# A helical minibinder against translation initiation factor IF-3

The starting design was a 63-residue minibinder that laid two helices across the strands and adjoining loops of translation initiation factor IF-3 from candidate phyla bacteria.

Target sequence: MRRRRRRRPQKIEKPKAIVLANEEIRFPEIRVISDDGEMLGVMTPAKAAAIAQEKGLDVVVVNPKAEPPVAKFTDVNKFKYQQEKDRRAKKGKKVEVKGVRISIRISENDLLFKARTADKFLAQGNKVRIELLLRGRERENRSFAMQTFDRFIKAMETPVRIEQEASIQRLGLAMVVAKGDAPKEVDETEADA

Starting binder: SIREEVLERLEDIYWELDALVEYLERKRKENAGDDDKAEEIQEIIMELEEIMTALWDLINRLA

The two are predicted to dock like this:
Amino acid sequence: MRRRRRRRPQKIEKPKAIVLANEEIRFPEIRVISDDGEMLGVMTPAKAAAIAQEKGLDVVVVNPKAEPPVAKFTDVNKFKYQQEKDRRAKKGKKVEVKGVRISIRISENDLLFKARTADKFLAQGNKVRIELLLRGRERENRSFAMQTFDRFIKAMETPVRIEQEASIQRLGLAMVVAKGDAPKEVDETEADA
Amino acid sequence: SIREEVLERLEDIYWELDALVEYLERKRKENAGDDDKAEEIQEIIMELEEIMTALWDLINRLA
């Protein structure tokens, strides 16, 4: 296989927020919020910068679309770090469904290898779709197909919750599992009522 | 219909990718003594499997 200059297509990401601070603030007036949350009112960026400097802080625009724009006294580097951390946290909370493909006559060794892959996906916070490919006559023996799903789930080391039962699909059967966790407090309310 | 023709072609592509992955899995096992080569093969397999997961989703959404 030729290795073309592989550039992974960049996902469309939200543009990085432009951080306007101190001398970069070009608005004629801004509404200022102090570092402790106190509203200091509307003033010029120059006045805001002088007040921030006395506190050892920067003036950072947090809402450039407001009229007048809103700014806050804070450490600009800490603000940039926290904004990037929040952006990464939202990105890192995206749950994906990862496919793990098995065949109906999968060997025990291959089954275990793929089960460890599924365990890894669950540990990463993703769901796993177990895709059982069925060819020709294999479609006729649903009992054996279901046994193959059971073998796979038993081979997994992670406790699982079946989120979607095995269903007929165009290429075979698929089941979706997630990491098994205790139900949230809704169960306690419903179970005791 | 055009939808059914597209589905049939996507399924053919899926099975061709499956066969390619099976080939690569065999090659990975044949190269188990060469860590760099086996790793390169495994990386290709992982990328193909991600493509096949997305293709599986597309096929079922069109069905």

All structures and binding outcomes here were computed, and none was measured experimentally.

On binder helix 1, Leu7 and Glu11 met target Arg170, Tyr14 and Trp15 covered target Leu133 and Leu171, and Asp18 and Lys29 formed salt bridges with target Arg135 and Asp110. On helix 2, Trp56 lay among target Glu131, Leu133, Gln169 and Leu171, while Glu49 and Asp57 paired with target Arg101 and Arg129. Each candidate carried swaps made in the parent sequence, meaning the best design up to that point, and was compared with it.

## The Leu133 patch and its surroundings

The candidate Tyr14Asn/Glu47Gln ranked about level with the parent sequence and was not retained. Binder Asn14 still reached target Leu171 but gave up the tyrosine's contact with Leu133, and binder Trp15 lost Leu171. Binder Trp56 gained target Gly172 and Leu173, which may have compensated. Position 47 made no lasting contact in either form.

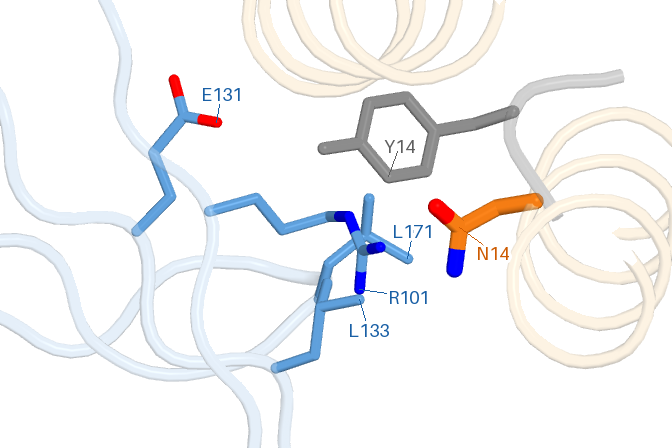
Tyr14Asn, with the old side chain in gray, the new one in orange, and target Arg101, Glu131, Leu133 and Leu171 in blue. In every panel, a dashed line is a polar contact in that particular model; a bond that most other predictions lack is treated as absent in the text.

Trp15Tyr/Asp57Lys came out ahead in the prediction and became the parent sequence. Binder Tyr15 kept target Leu133 and Arg135 while releasing Leu171, and Lys57 rested against target Arg129 without the former salt bridge. The benefit may have arisen elsewhere: binder Thr53 gained a hydrogen bond to target Glu131, and binder Arg28 and Trp56 reached target Phe113 and Leu132, although Asn60 lost its hydrogen bond to target Gln169.

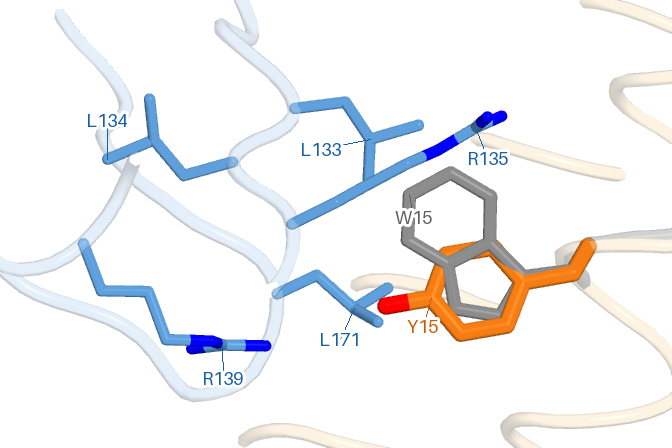
Trp15Tyr near target Leu133, Arg135 and Leu171, with the old binder laid onto the new pose.

Predicted binding was weaker with Glu11Pro/Gln42Asp. Binder Glu11 had formed a salt bridge with target Arg170, whereas proline only grazed Leu171 and may also have distorted helix 1. Target Phe113 lost its contacts with both binder position 42 and Arg28, so either swap could have been responsible.

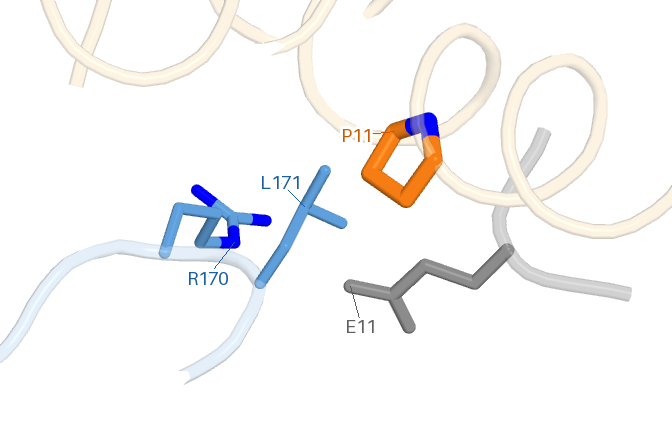
Glu11Pro beside target Arg170 and Leu171.

Tyr14Leu/Lys57Tyr ranked lower. In the parent sequence, Tyr14 lay against target Leu133 and Leu171, and Lys57 against target Arg129. The candidate could not be placed reliably, leaving its contacts unknown. Since asparagine had been tolerated at position 14, loss of the ring alone was an unconvincing explanation.

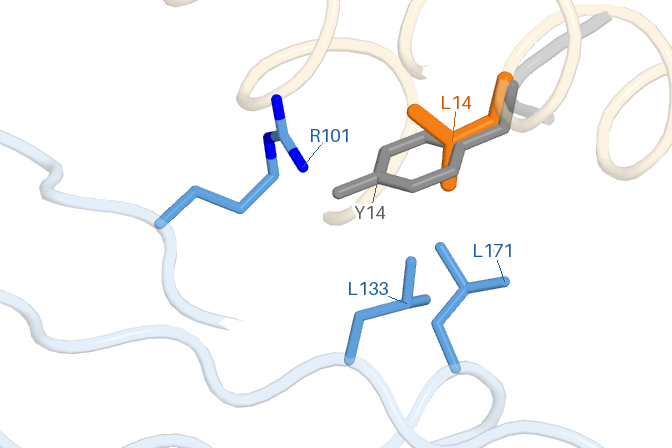
Tyr14Leu overlaid on the earlier pose, with target Arg101, Leu133 and Leu171.

## Around target Arg101, Lys114 and Arg135

Glu25Ser/Glu49Met was predicted to bind more weakly, and its position on the target was uncertain. Binder Glu25 had paired with target Lys114, despite lying near the like-charged Asp110, and binder Glu49 had bridged target Arg101 and Lys114. Removing both carboxylates plausibly left this basic patch short of partners.

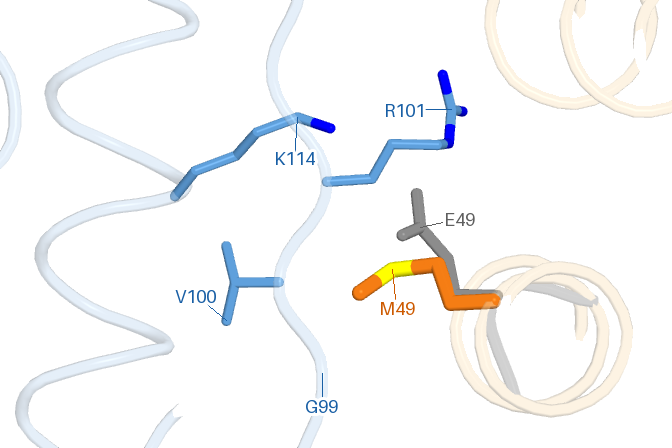
Glu49Met superimposed on the earlier pose, near target Arg101 and Lys114.

Val21Ala/Met52Asp fell far behind in the prediction. Binder Met52 had leaned on target Arg101, which Val21 only brushed. Aspartate might have been expected to attract that arginine, but no dependable binding geometry emerged. A charge in a partly enclosed site or poorer packing between the binder's helices could have contributed.

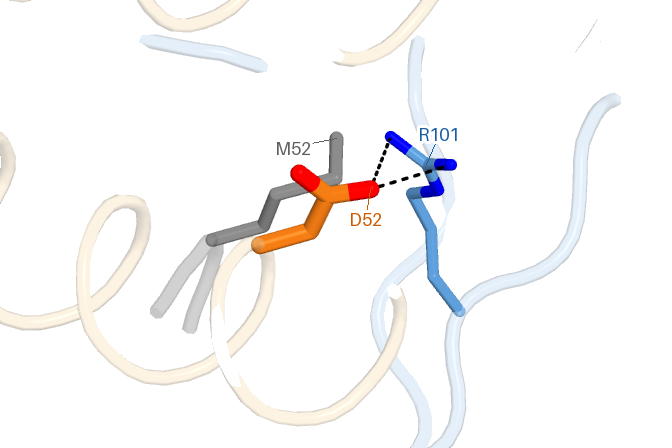
Met52Asp next to target Arg101.

Tyr15Ser/Glu49Arg ranked far lower, again without a trustworthy placement. Serine removed the binder ring that had covered target Leu133 and Arg135, while arginine put a positive charge where Glu49 had paired with target Arg101 and Lys114. Lost packing and charge repulsion were both plausible causes.

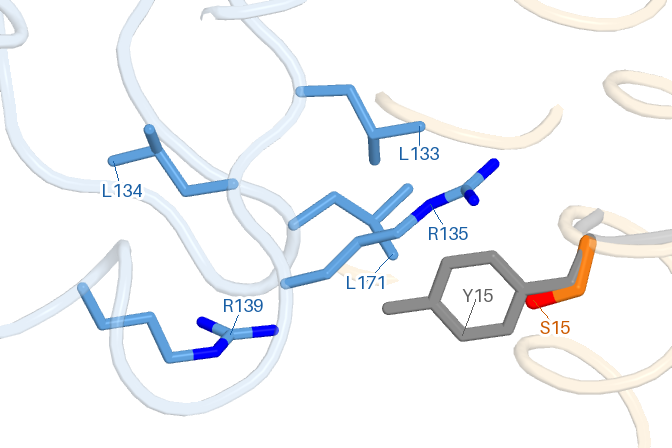
Tyr15Ser laid onto the earlier pose, with target Leu133, Arg135 and Arg139.

Arg3Tyr/Tyr15Phe was predicted to be harmless but offered no clear gain, so the parent sequence stayed. Binder position 3 had no stable target partner before or after. Phe15 met target Leu133 and Arg135 just as tyrosine had, suggesting that the ring made these contacts and the hydroxyl was dispensable.

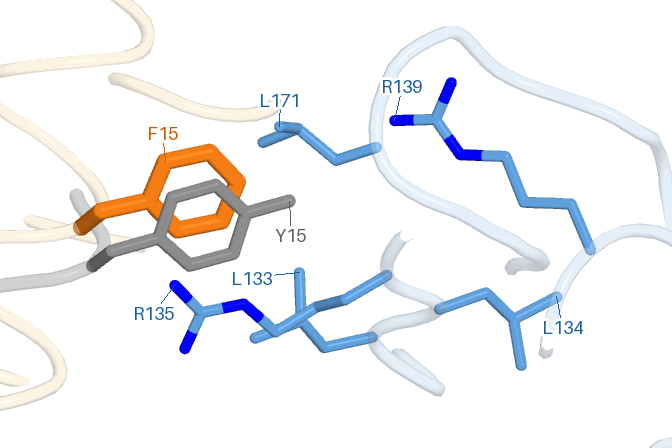
Tyr15Phe alongside target Leu133, Leu134 and Arg135.

## The Gln169 loop and the central strands

Glu22Gln/Asn60Asp ranked higher and was carried forward. The contacts did not explain why: binder position 22 remained without a steady partner, and Asp60, like asparagine, touched target Gln169 and hydrogen-bonded to the Arg170 backbone. A negative charge near that arginine may have been favorable, though no new salt bridge appeared.

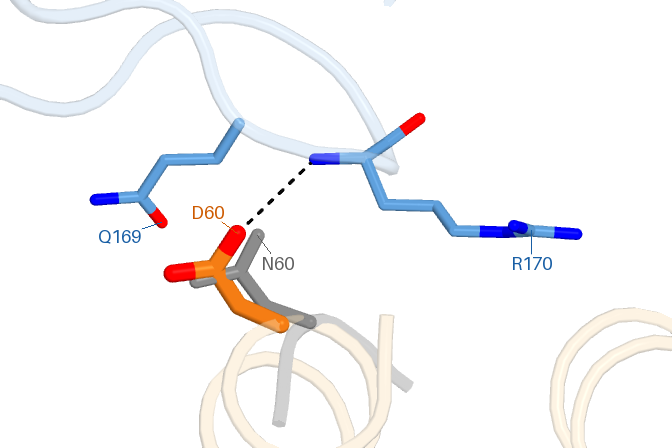
Asn60Asp beside target Gln169 and Arg170.

Tyr14Phe/Asp36Glu/Glu49Asn was predicted to bind more tightly and became the parent sequence. Binder Tyr14 had by then acquired a hydrogen bond to target Arg101; phenylalanine instead lay against that arginine while keeping Leu133 and Leu171. Binder Asn49 replaced the salt bridges to target Arg101 and Lys114 with a hydrogen bond to Arg101, so a negative charge there appeared unnecessary. Position 36 stayed outside the interface, and Trp56 lost target Leu173. No single swap could be credited.

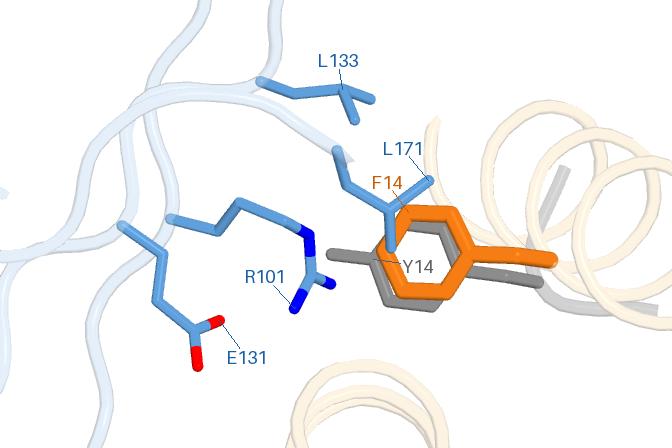
Tyr14Phe among target Arg101, Glu131, Leu133 and Leu171.

With Met46Leu/Glu50Asp/Met52Gly, predicted binding was stronger, and all three swaps were kept. Binder Asp50 formed a salt bridge with target Lys98, where the longer glutamate had made no consistent contact. Leu46 only skimmed target Thr117 and Phe121, and Gly52 scarcely reached Arg101, whereas the methionines had rested on Phe121 and Arg101. The new charge pair may have outweighed the lost packing, but it was not tested alone.

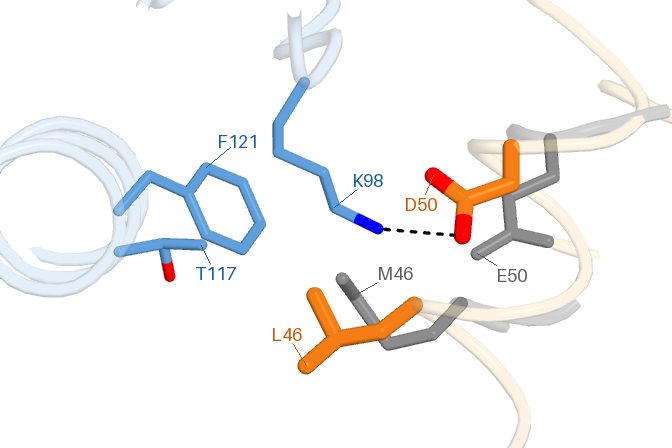
Met46Leu and Glu50Asp with target Lys98, Thr117 and Phe121.

Thr53Gln/Trp56Tyr/Asp60Gln came out far behind in the prediction and could not be positioned with confidence. Binder Trp56 had spanned target Glu131, Leu132, Leu133, Leu171 and Gly172 and hydrogen-bonded to Gln169, a footprint that the smaller tyrosine probably could not reproduce. The accompanying swaps also put at risk the hydrogen bonds from binder Thr53 to target Glu131 and from binder Asp60 to the target Arg170 backbone.

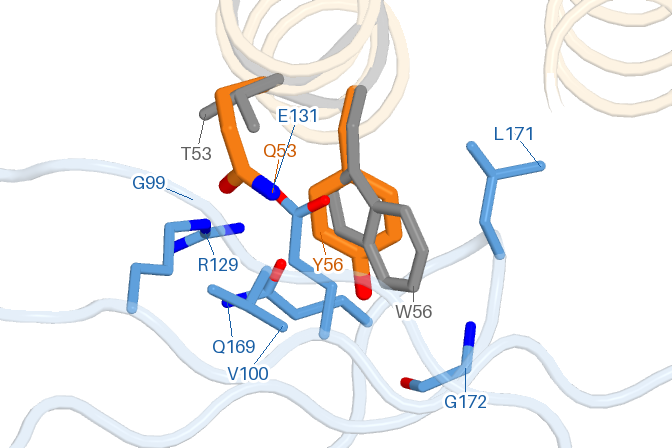
Trp56Tyr and Thr53Gln overlaid on the earlier pose, near target Glu131, Gln169, Leu171 and Gly172.

## The flanks at target Arg170 and Arg101

The pair Glu11Tyr/Asp60Tyr was predicted to be harmful. Binder Tyr11 hydrogen-bonded to target Arg170 and touched Leu171, but the salt bridge was gone. Tyr60 kept target Gln169 while losing the bond to the Arg170 backbone, and target Leu171 gained binder Tyr15 but lost Ile59. Aromatic bulk apparently substituted poorly for acidic groups around this arginine.

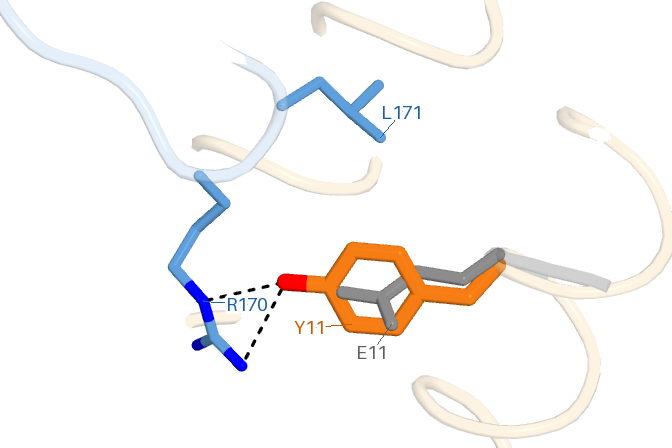
Glu11Tyr next to target Arg170 and Leu171.

Asn49Asp/Gly52Met/Asp60Pro ranked far below the parent sequence. Binder Asp49 made a salt bridge with target Arg101, and Met52 regained its contact there. Pro60, however, let go of target Gln169 and Arg170, and binder Ala63 also lost Arg170. Proline lacks the backbone NH that a helix uses for hydrogen bonding, so it may have frayed the end of helix 2.

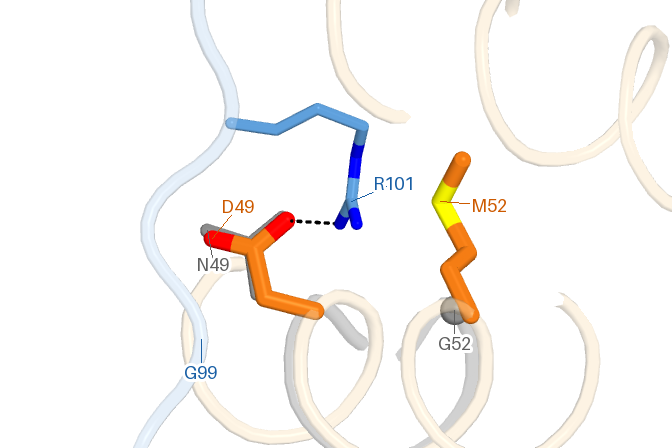
Asn49Asp and Gly52Met near target Gly99 and Arg101.

Phe14Tyr/Asp18Tyr/Gly52Met gave weaker predicted binding. Binder Tyr14 retained target Leu133 and Leu171 but lost Arg101. Tyr18 settled against target Arg101 and Leu133 at the cost of the aspartate's salt bridge to Arg101, which binder Met52 also contacted. Added bulk around that arginine seemed not to make up for losing its charged partner.

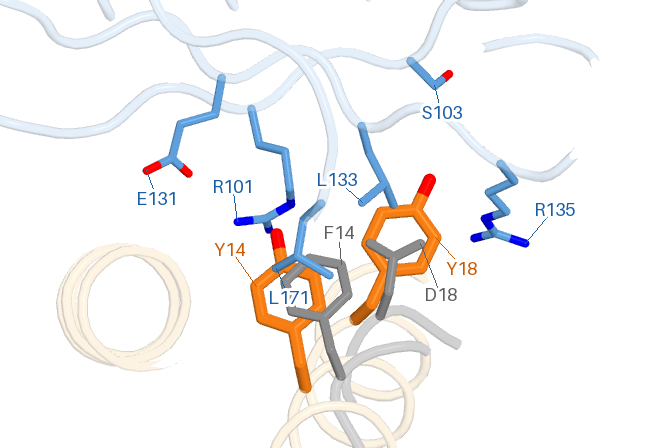
Phe14Tyr and Asp18Tyr with target Arg101, Leu133, Arg135 and Leu171.

Lys57Gln/Asp60Pro came out behind in the prediction. Binder Gln57 stayed against target Arg129 and removed a like-charge pairing, which might have been expected to help. But Pro60 again made no sustained contact, and binder Ile59 and Ala63 lost target Leu171 and Arg170, respectively. Both candidates with Pro60 thus loosened the same helix end, implicating the proline without isolating it.

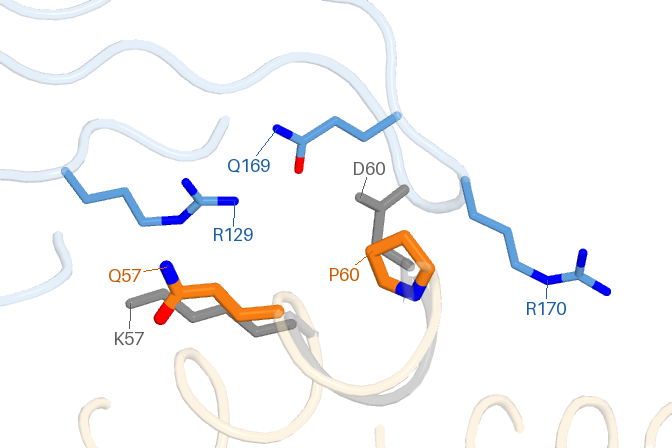
Lys57Gln and Asp60Pro beside target Arg129, Gln169 and Arg170.

## The interface as a whole

The best design was the candidate that introduced Met46Leu/Glu50Asp/Met52Gly, having inherited Trp15Tyr/Asp57Lys, Glu22Gln/Asn60Asp and Tyr14Phe/Asp36Glu/Glu49Asn. It ranked far higher than the starting design, and its interface was predicted with confidence.

Final binder: SIREEVLERLEDIFYELDALVQYLERKRKENAGDDEKAEEIQEIILELNDIGTALWKLIDRLA

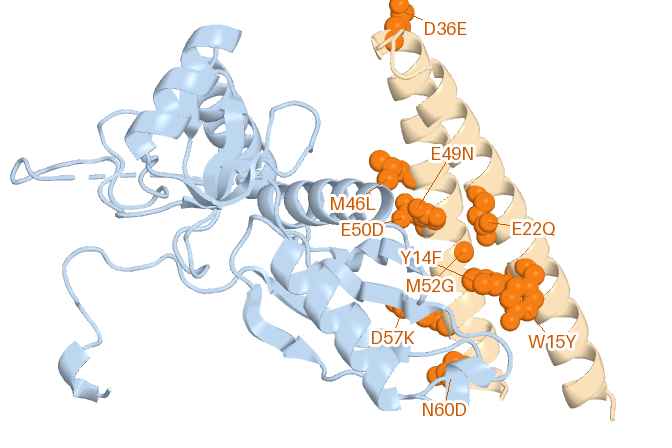
The final complex, with the target in pale blue, the binder in pale orange and side chains that differ from the start as orange spheres.

The predictions favored an aromatic center over target Leu133 and Leu171. Binder Trp56 had the broadest footprint, supported by Phe14 and a ring at position 15, where tyrosine and phenylalanine served about equally. Nearby, binder Thr53 supplied a hydrogen bond to target Glu131, and neutral Asn49 one to target Arg101.

Around this center, the favored design set acidic side chains against basic ones: binder Glu11, Asp18, Glu25 and Asp50 paired with target Arg170, Arg101, Lys114 and Lys98, respectively. Binder Lys29 made the reverse pairing with target Asp110, and Arg28 and Gln42 covered target Phe113. A short polar residue at binder position 60, aspartate in the best design, held the target Arg170 backbone, while position 52 needed no side chain.

Because swaps were always combined, the warnings remain inferences. The predictions disfavored candidates with proline at binder position 11 or 60, tyrosine in place of the acids at 11, 18 or 60, arginine at 49, aspartate at 52, serine at 15, or a smaller ring at 56.